User: The target is an HTH hxlR-type domain-containing protein.

Target sequence: MALPREYPGENCPIARSLEIIGERWTLLIVRDAFYGVRRFTDFQTHLDIPKAVLSQRLALLVQEGVLGTAASVTGGRDEYVLTSKGRQLWPVLATLAQWGAQNYQTAEQRRTFVHAGCGGKLSPRGVCARCGETPGPADMATSPPRQSRVRRDDAISKALQHPHRLLEPIQPTTTSSGSPRY

Starting minibinder sequence: SSVEAEARALLDKMDAKLEALRRQVEAYIANPDPDADTDDIYYSIFKIYADVYRLQREFGDRLSPEARARFERFKAAFQALIDRFDEAVRRKRQ

Modelled complex:
């Protein structure tokens, strides 16, 4: 069982951070939370992560204050939502994604981001080409890559084939068939 | 000794939750329905993990040797129960 302290005696801030976000799946869960995924089942189906592992990862992220729980507006089980502490991880994710895209993807395979308030395209480093600002994730929208491949057919993967504002609850774009309850 | 009392109280609460989870898993195994609901069990697992992480964060290196040994036995029993549940889910859905 993974515990928050896997590096005893280590005082490096990177090592301390890895005790929280360094396990397999964890940064992908945080990524999906930035996309607006909030429900256990949506995390599970989008990531194809074993449910017991997801339970463990969510518990750690909540205990460490990266995610919080919020009452569902539909009266179901609590939802998992990024806290202000959790939103501070956006530059970590963005930089990691840039490194991965530079080394393992073509430009046509990379998701694009725009400055939501301005409409300008964001560079890979997050600078708006129109206004020169570097918006935070609440002021970003994402669009699918030009050579988009739907690797999975779950509702979250389908919703991400359309433009979407970060941190807003993900709205499945499926038509009348398979409409999820929220 | 206040640390010891607080840690013991949390471990007692965790043991009670683990026993409740064991009963949930046994009921799931005994249910012949291959589509028997699992959501409450995974939520119980989430809640026990939250207690495990809380105990480690709040008391960690300050646990007495006896409390540390009790905590390690708890974690082993919890993992074994999770493994037993995961196996049961696989068998029921094959």
């Amino acid at each position: 069982m993974a515990l928050p302290r896997e590096y005893p005696g280590e005082n490096c801030p990177i090592a301390r951070s890895l005790e929280i976000i360094g396990e397999r799946w964890t940064l992908l869960i945080v990524r999906d939370a930035f996309y607006g995924v909030r429900r256990f089942t949506d995390f599970q189906t989008h990531l194809d992560i074993p449910k017991a592992v997801l339970s463990q990862r969510l518990a750690l992220l909540v205990q460490e204050g990266v995610l919080g729980t919020a009452a569902s507006v539909t009266g179901g089980r609590d939802e998992y939502v990024l806290t202000s502490k959790g939103r501070q991880l956006w530059p970590v994710l963005a930089t990691l994604a840039q490194w991965g895209a530079q080394n393992y993807q073509t430009a046509e395979q990379r998701r694009t981001f725009v400055h939501a308030g301005c409409g300008g395209k964001l560079s890979p480093r997050g600078v708006c080409a129109r206004c020169g600002e570097t918006p935070g994730p609440a002021d970003m929208a994402t669009s699918p890559p030009r050579q988009s491949r739907v690797r999975r057919d779950d509702a979250i993967s389908k919703a991400l084939q359309h433009p979407h504002r970060l941190l807003e609850p993900i709205q499945p774009t499926t038509t009348s068939s398979g409409s999820p309850r929220y | 000794s206040s640390v010891e009392a607080e840690a013991r109280a949390l471990l007692d609460k965790m043991d009670a939750k683990l026993e409740a989870l064991r009963r949930q898993v046994e009921a799931y195994i005994a249910n012949p329905d291959p589509d028997a609901d699992t959501d409450d069990i995974y939520y119980s697992i989430f809640k026990i993990y939250a207690d495990v992480y809380r105990l480690q964060r709040e008391f960690g290196d300050r646990l007495s040797p006896e409390a540390r040994a009790r905590f390690e036995r708890f974690k082993a029993a919890f993992q074994a129960l999770i493994d037993r549940f995961d196996e049961a889910v696989r068998r029921k859905r094959q």

Advisor: All structures and binding outcomes discussed here are computed predictions, not measurements.

User: Assess whether K75→G/Q79→V in the binder damages binding to the target.

Advisor: It does; predicted binding suffers badly, so the starting design remains the incumbent, the best so far. Neither original residue, both in helix 3, contacts the target steadily. V79 now rests against target A2 and G75 grazes target L3, which does not explain the loss. Glycine may destabilize the helix, and valine also suits helices less well than glutamine.

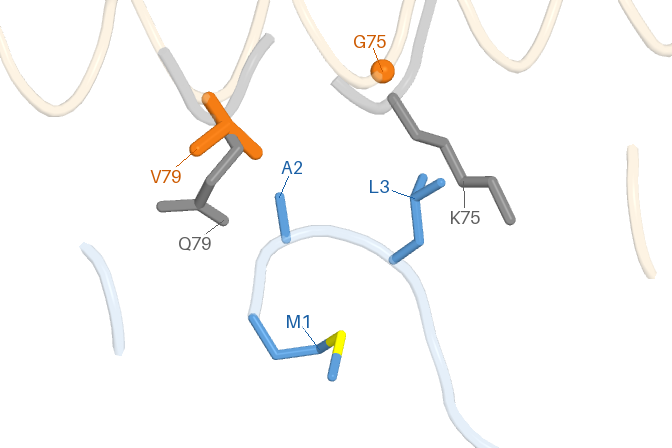
K75→G/Q79→V near target M1, A2 and L3, with old side chains gray, new ones orange and target residues blue. In every panel, a dashed line is a polar contact in that particular model; a bond that most other predictions lack is treated as absent in the text.

User: Is the D39→R/D40→I/R57→K variant worse at binding than the incumbent?

Advisor: Yes, it is predicted to be far worse. In helix 2, position 40 loses its salt bridge to target R77, and position 39 its glancing contact there. K57 trades a hydrogen bond to the target's Q63 backbone for a salt bridge with E64. Removing two negative charges and adding a positive one near target R77 plausibly outweighs that new pairing.

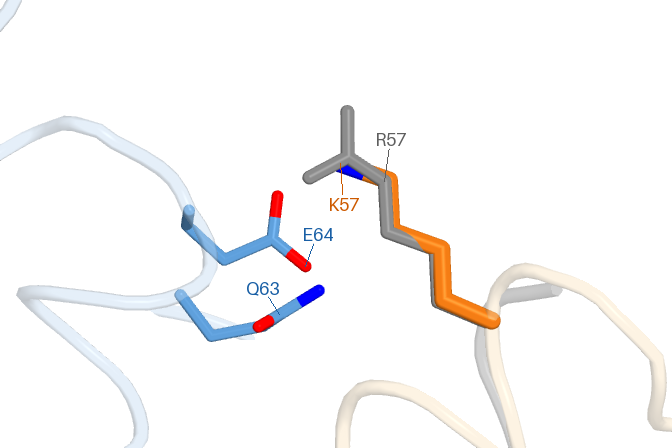
R57→K beside target Q63 and E64.

User: Would D40→S/Y53→I leave the design binding any differently from the incumbent?

Advisor: Yes, far more weakly in the prediction, with no reliable placement on the target. In the incumbent, D40 pairs with target R77, while Y53 in helix 2 hydrogen-bonds to target Q56 and covers A59, L60 and Q63. Serine lacks the charge and isoleucine the broad ring, so either could be responsible.

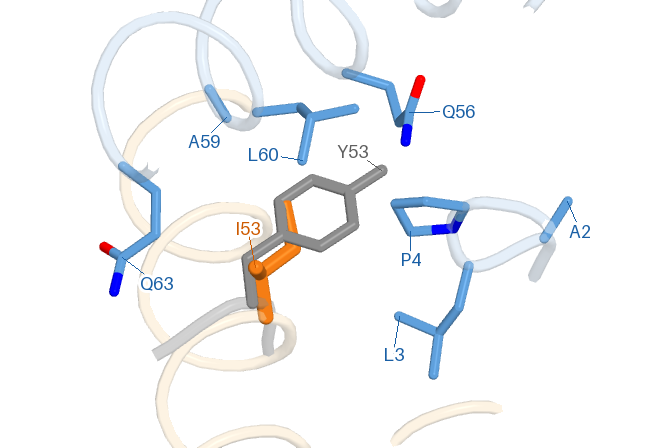
Y53→I with target Q56, A59, L60 and Q63.

User: Does Y42→M/D61→N/F78→R compromise recognition of the target?

Advisor: Yes, predicted recognition is severely compromised, and the binding position becomes uncertain. Binder Y42 in helix 2 normally lies against target K51 and A52, with a backbone hydrogen bond to S55. The binder's loop residue D61 and helix 3 residue F78 make no steady contact. Losing the tyrosine ring may matter, or arginine at 78 may disturb the binder's fold.

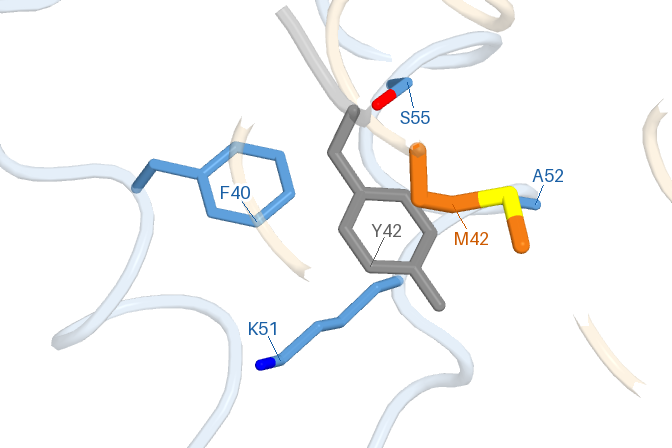
Y42→M overlaid on the incumbent's pose, with target F40, K51, A52 and S55.

User: Assess whether Y43→D/Q56→H damages binding.

Advisor: It does; modelled binding suffers greatly. Binder Y43 lies against target R77, whereas aspartate hardly reaches it, and the neighboring D40 salt bridge disappears too. New contacts form, from binder H56 to target L3 and from binder V52 and Q79 to target M1, but apparently cannot compensate. An extra acid near an arginine need not replace a ring's packing.

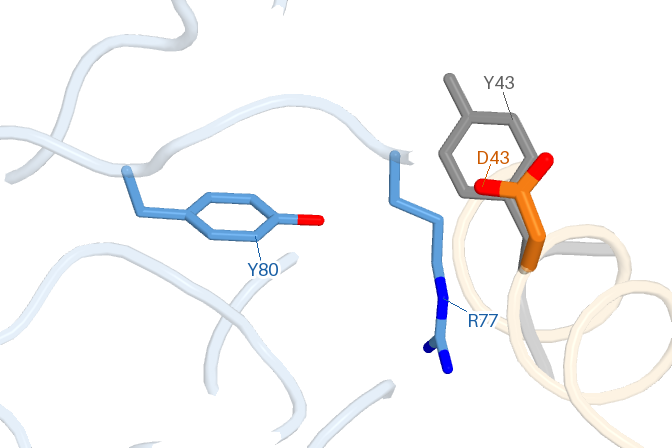
Y43→D beside target R77 and Y80.

User: Is the Y49→I/Q56→E variant worse at binding than the incumbent?

Advisor: Yes, it is computed to be much worse, and no trustworthy complex emerges. Binder Y49, midway along helix 2, originally leans on target Q56, while the binder's own Q56 has no steady partner. Isoleucine may be too short to fill the ring's place, though the new charge could contribute.

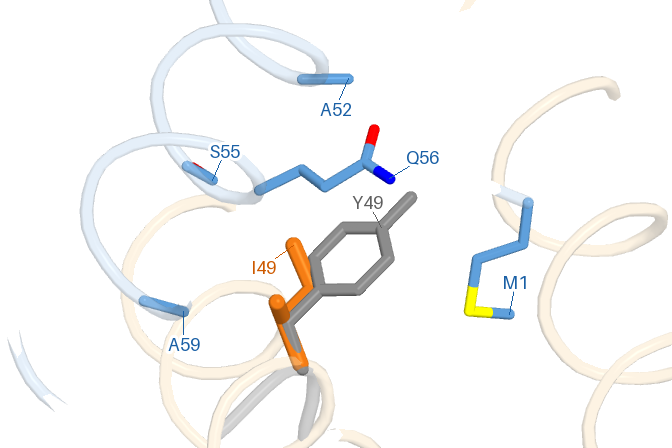
Y49→I overlaid on the incumbent's pose, with target M1, S55, Q56 and A59.

User: Would F46→M/Y49→K leave the design binding any differently?

Advisor: Yes, it is expected to bind far more weakly, and its new contacts are uncertain. The incumbent's F46 nestles among target S55, L58, A59, V62 and Y80, and its Y49 meets target Q56. Exchanging both rings for flexible chains, one charged, probably undermines this largely nonpolar packing.

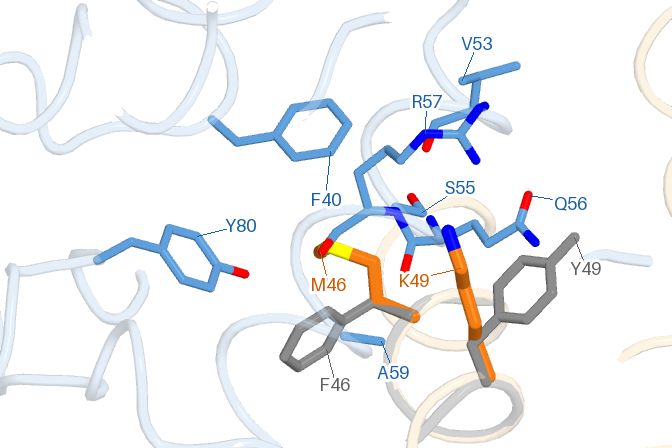
F46→M/Y49→K overlaid on the incumbent's pose, with target S55, Q56, A59 and Y80.

User: Does P32→D/V52→I compromise recognition?

Advisor: No, predicted recognition is essentially unaffected. Binder position 32 lies in a loop and 52 in helix 2, and neither holds a steady target contact before or after, which may explain the tolerance. The starting design stays the incumbent.

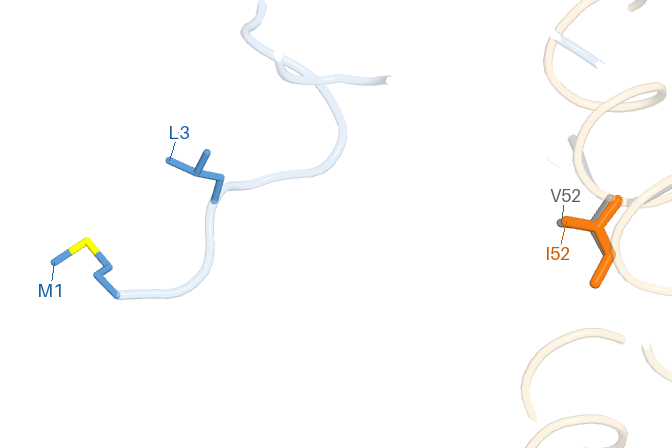
V52→I near target M1 and L3.

User: Assess whether D40→M/Y53→P/R93→L damages binding.

Advisor: It does; predicted binding falls sharply, and the binder cannot be placed reliably. Leucine at 93 in helix 3 removes a positive charge near target K51, which could ease repulsion. However, methionine cannot keep the salt bridge to target R77, and proline removes the ring covering target Q56, A59, L60 and Q63 while probably distorting helix 2.

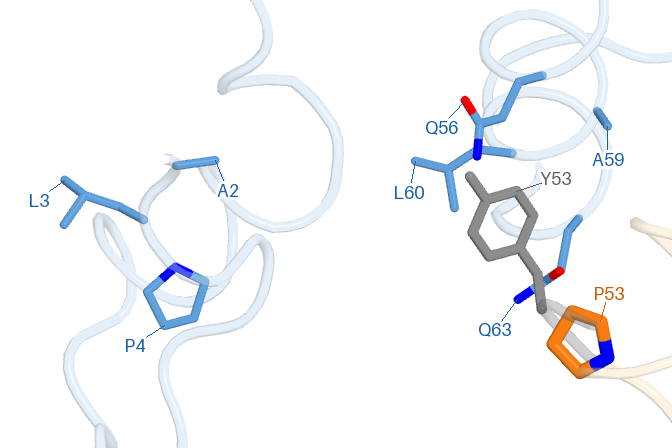
Y53→P with target Q56, A59, L60 and Q63.

User: Is the P32→D/Y49→F variant worse at binding than the incumbent?

Advisor: No, it is predicted to be about equivalent, and it is not kept. Binder F49 retains the contact with target Q56 and, along with binder Q79, picks up target M1. Loop position 32 still has no steady partner. The tyrosine hydroxyl at 49 therefore seems dispensable when the ring remains.

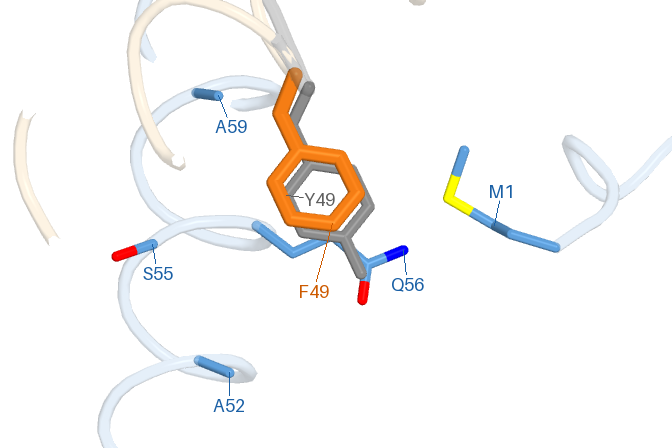
Y49→F with target M1, S55, Q56 and A59.

User: Would Y49→F/A50→V leave the design binding any differently?

Advisor: Yes, more strongly in the prediction, and this becomes the incumbent. Binder A50 only brushes target A59 and Q63, whereas the larger valine sits against A59. Binder F49 reaches target M1 and A59 as well as Q56, and binder Q79 gains target M1. Since Y49→F brings no gain in the previous variant, valine likely makes the difference, perhaps working with F49 to enclose the small target alanine.

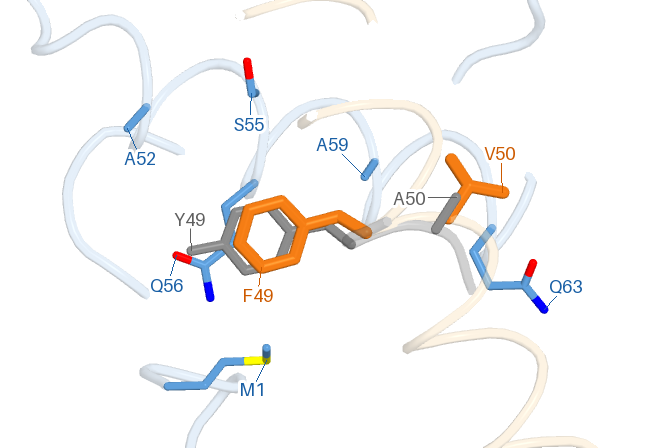
Y49→F/A50→V with target M1, Q56, A59 and Q63.

User: Does D39→Q/Y43→M compromise recognition by this new incumbent?

Advisor: Yes, modelled recognition is heavily compromised, so the variant is dropped. Binder Q39 settles against target T41 and R77, which D39 only skims. But Y43's packing against target R77 and hydrogen bond to D78 give way to a faint methionine contact with target Y80. Binder K75 and F78 also lose target M1. As with aspartate, the missing tyrosine is a plausible cause.

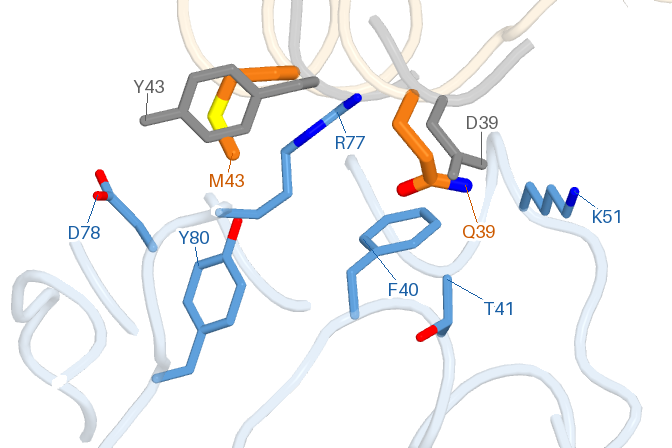
D39→Q/Y43→M with target T41, R77, D78 and Y80.

User: Assess whether F49→V/K75→L damages binding.

Advisor: It does; computed binding suffers severely, with no dependable arrangement of the complex. In the incumbent, F49 spans target M1, Q56 and A59, and K75 also meets that methionine. Every nonaromatic replacement tried at 49 accompanies a large loss, suggesting a need for the ring, although none is tested alone.

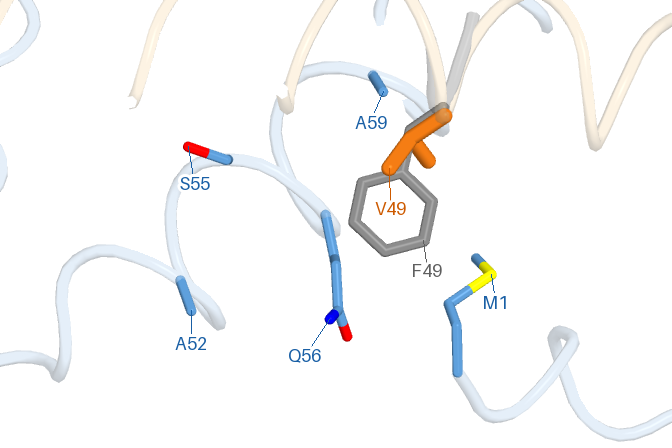
F49→V with target M1, Q56 and A59.

User: Is the Y53→F/R54→K/F85→L variant worse at binding than the incumbent?

Advisor: No, it is predicted to be better, and all three substitutions carry forward. Binder F53 gives up the hydrogen bond to target Q56 but still covers L3, P4, Q56, A59, L60 and Q63, so the ring appears to be what counts. Binder position 54 still grazes target Q63, and 85 in helix 3 has no steady contact either way. Elsewhere, hydrogen bonds appear from binder T38 to target K51 and from binder R57 to the target's Q63 backbone. No single substitution can be credited.

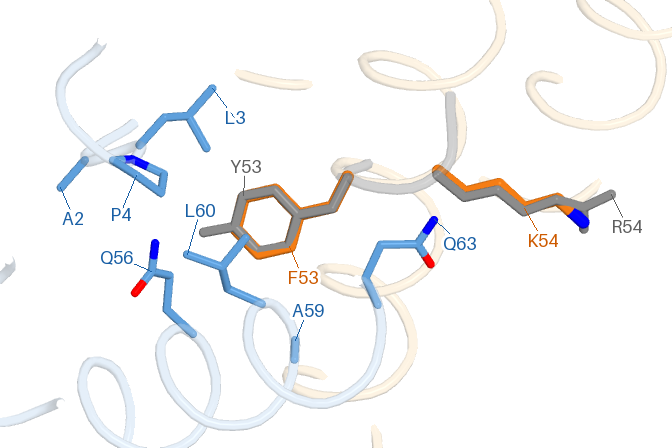
Y53→F/R54→K with target L3, P4, Q56, A59, L60 and Q63.

User: Would D39→L/F46→Y/F53→E leave the design binding any differently?

Advisor: Yes, far more weakly by prediction, so the incumbent stands. Binder L39 gains packing against target F40 and T41, but binder Y46 loses target V62, and binder E53 keeps only target L60 and Q63 from the ring's broad footprint. Binder Q79 also loses target M1. Placing a carboxylate on the partly hydrophobic surface beneath position 53 is probably costly.

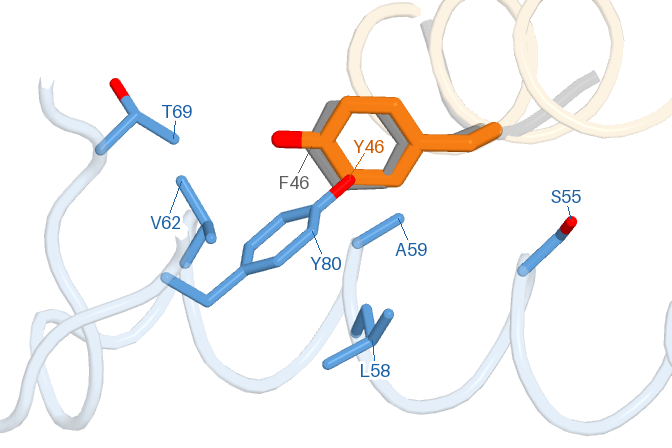
F46→Y among target S55, L58, A59, V62 and Y80.

User: Does Q56→R/D86→E compromise recognition?

Advisor: No, predicted recognition improves, making this the incumbent. Binder Q56 rests only on target L3; arginine keeps that contact, hydrogen-bonds to the target's P4 backbone and forms a salt bridge with E6. Binder V52 gains target L3, while binder R57 shifts from the target's Q63 backbone to E64. Position 86 in helix 3 only skims target A52 before and after, so the long, positive arginine is the likelier contributor, though it is not isolated.

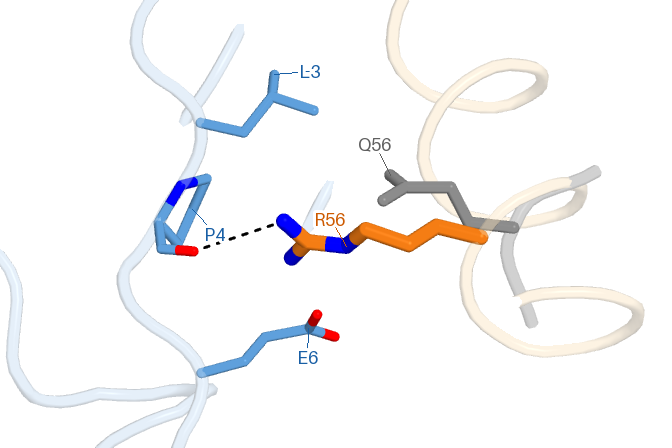
Q56→R with target L3, P4 and E6.

User: Assess whether D40→R/F46→Y damages binding.

Advisor: It does; predicted binding suffers, though less drastically than in the other losses, and the variant is set aside. Charge reversal at 40 removes the salt bridge to target R77. Binder Y46 keeps phenylalanine's partners, and binder R57 returns from target E64 to the Q63 backbone. The lost charge pair is the clearest explanation, but a hydroxyl in a mostly nonpolar site may also hurt.

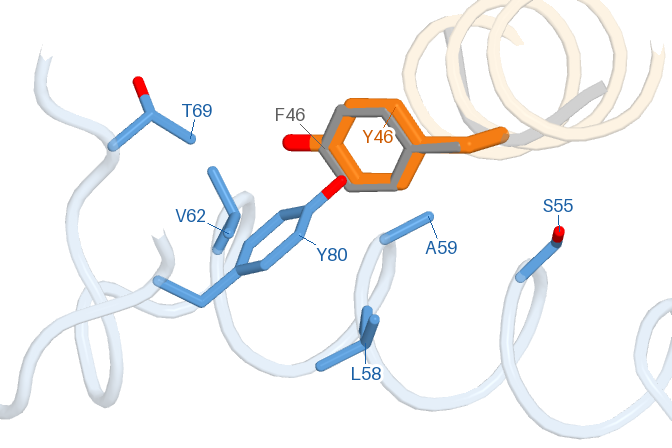
F46→Y with target L58, V62, T69 and Y80.

User: Which design is best overall?

Advisor: The incumbent carrying Y49→F/A50→V/Y53→F/R54→K/Q56→R/F85→L/D86→E, which is predicted to bind far better than the start.

Its sequence: SSVEAEARALLDKMDAKLEALRRQVEAYIANPDPDADTDDIYYSIFKIFVDVFKLRREFGDRLSPEARARFERFKAAFQALIDRLEEAVRRKRQ

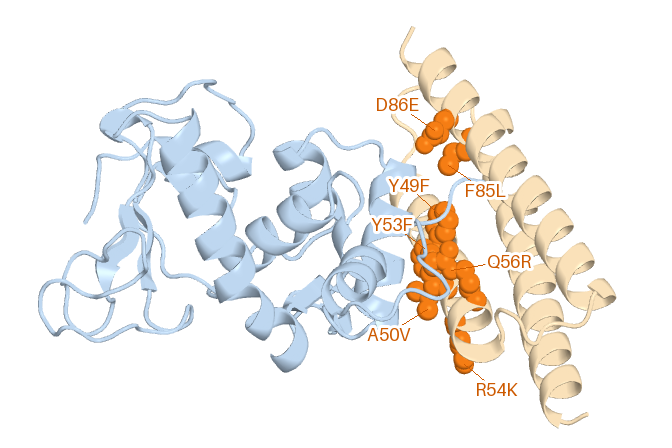
The final complex, with the target pale blue, the binder pale orange and side chains that differ from the start as orange spheres.

User: What does this target want from a binder?

Advisor: The predictions favor an aromatic face on binder helix 2, laid along the target helix from K51 to E64. At its center are phenylalanines at 46, 49 and 53, with tyrosine also tolerated at the last two, and a compact hydrophobic valine at 50 against target A59. Binder Y42 covers target K51 and A52, while binder Y43 engages target R77 and D78.

Complementary charges flank this face: an acid at binder 40 for target R77, and arginines at binder 56 and 57 for target E6 and E64. Binder T38 adds a hydrogen bond to target K51, and F78 and Q79 in helix 3 support target M1.

The predictions disfavor stripping rings from 42, 43, 46, 49 or 53, removing the acid at 40, and putting glycine or proline within the helices. Because every variant combines substitutions, these preferences remain inferences about individual positions.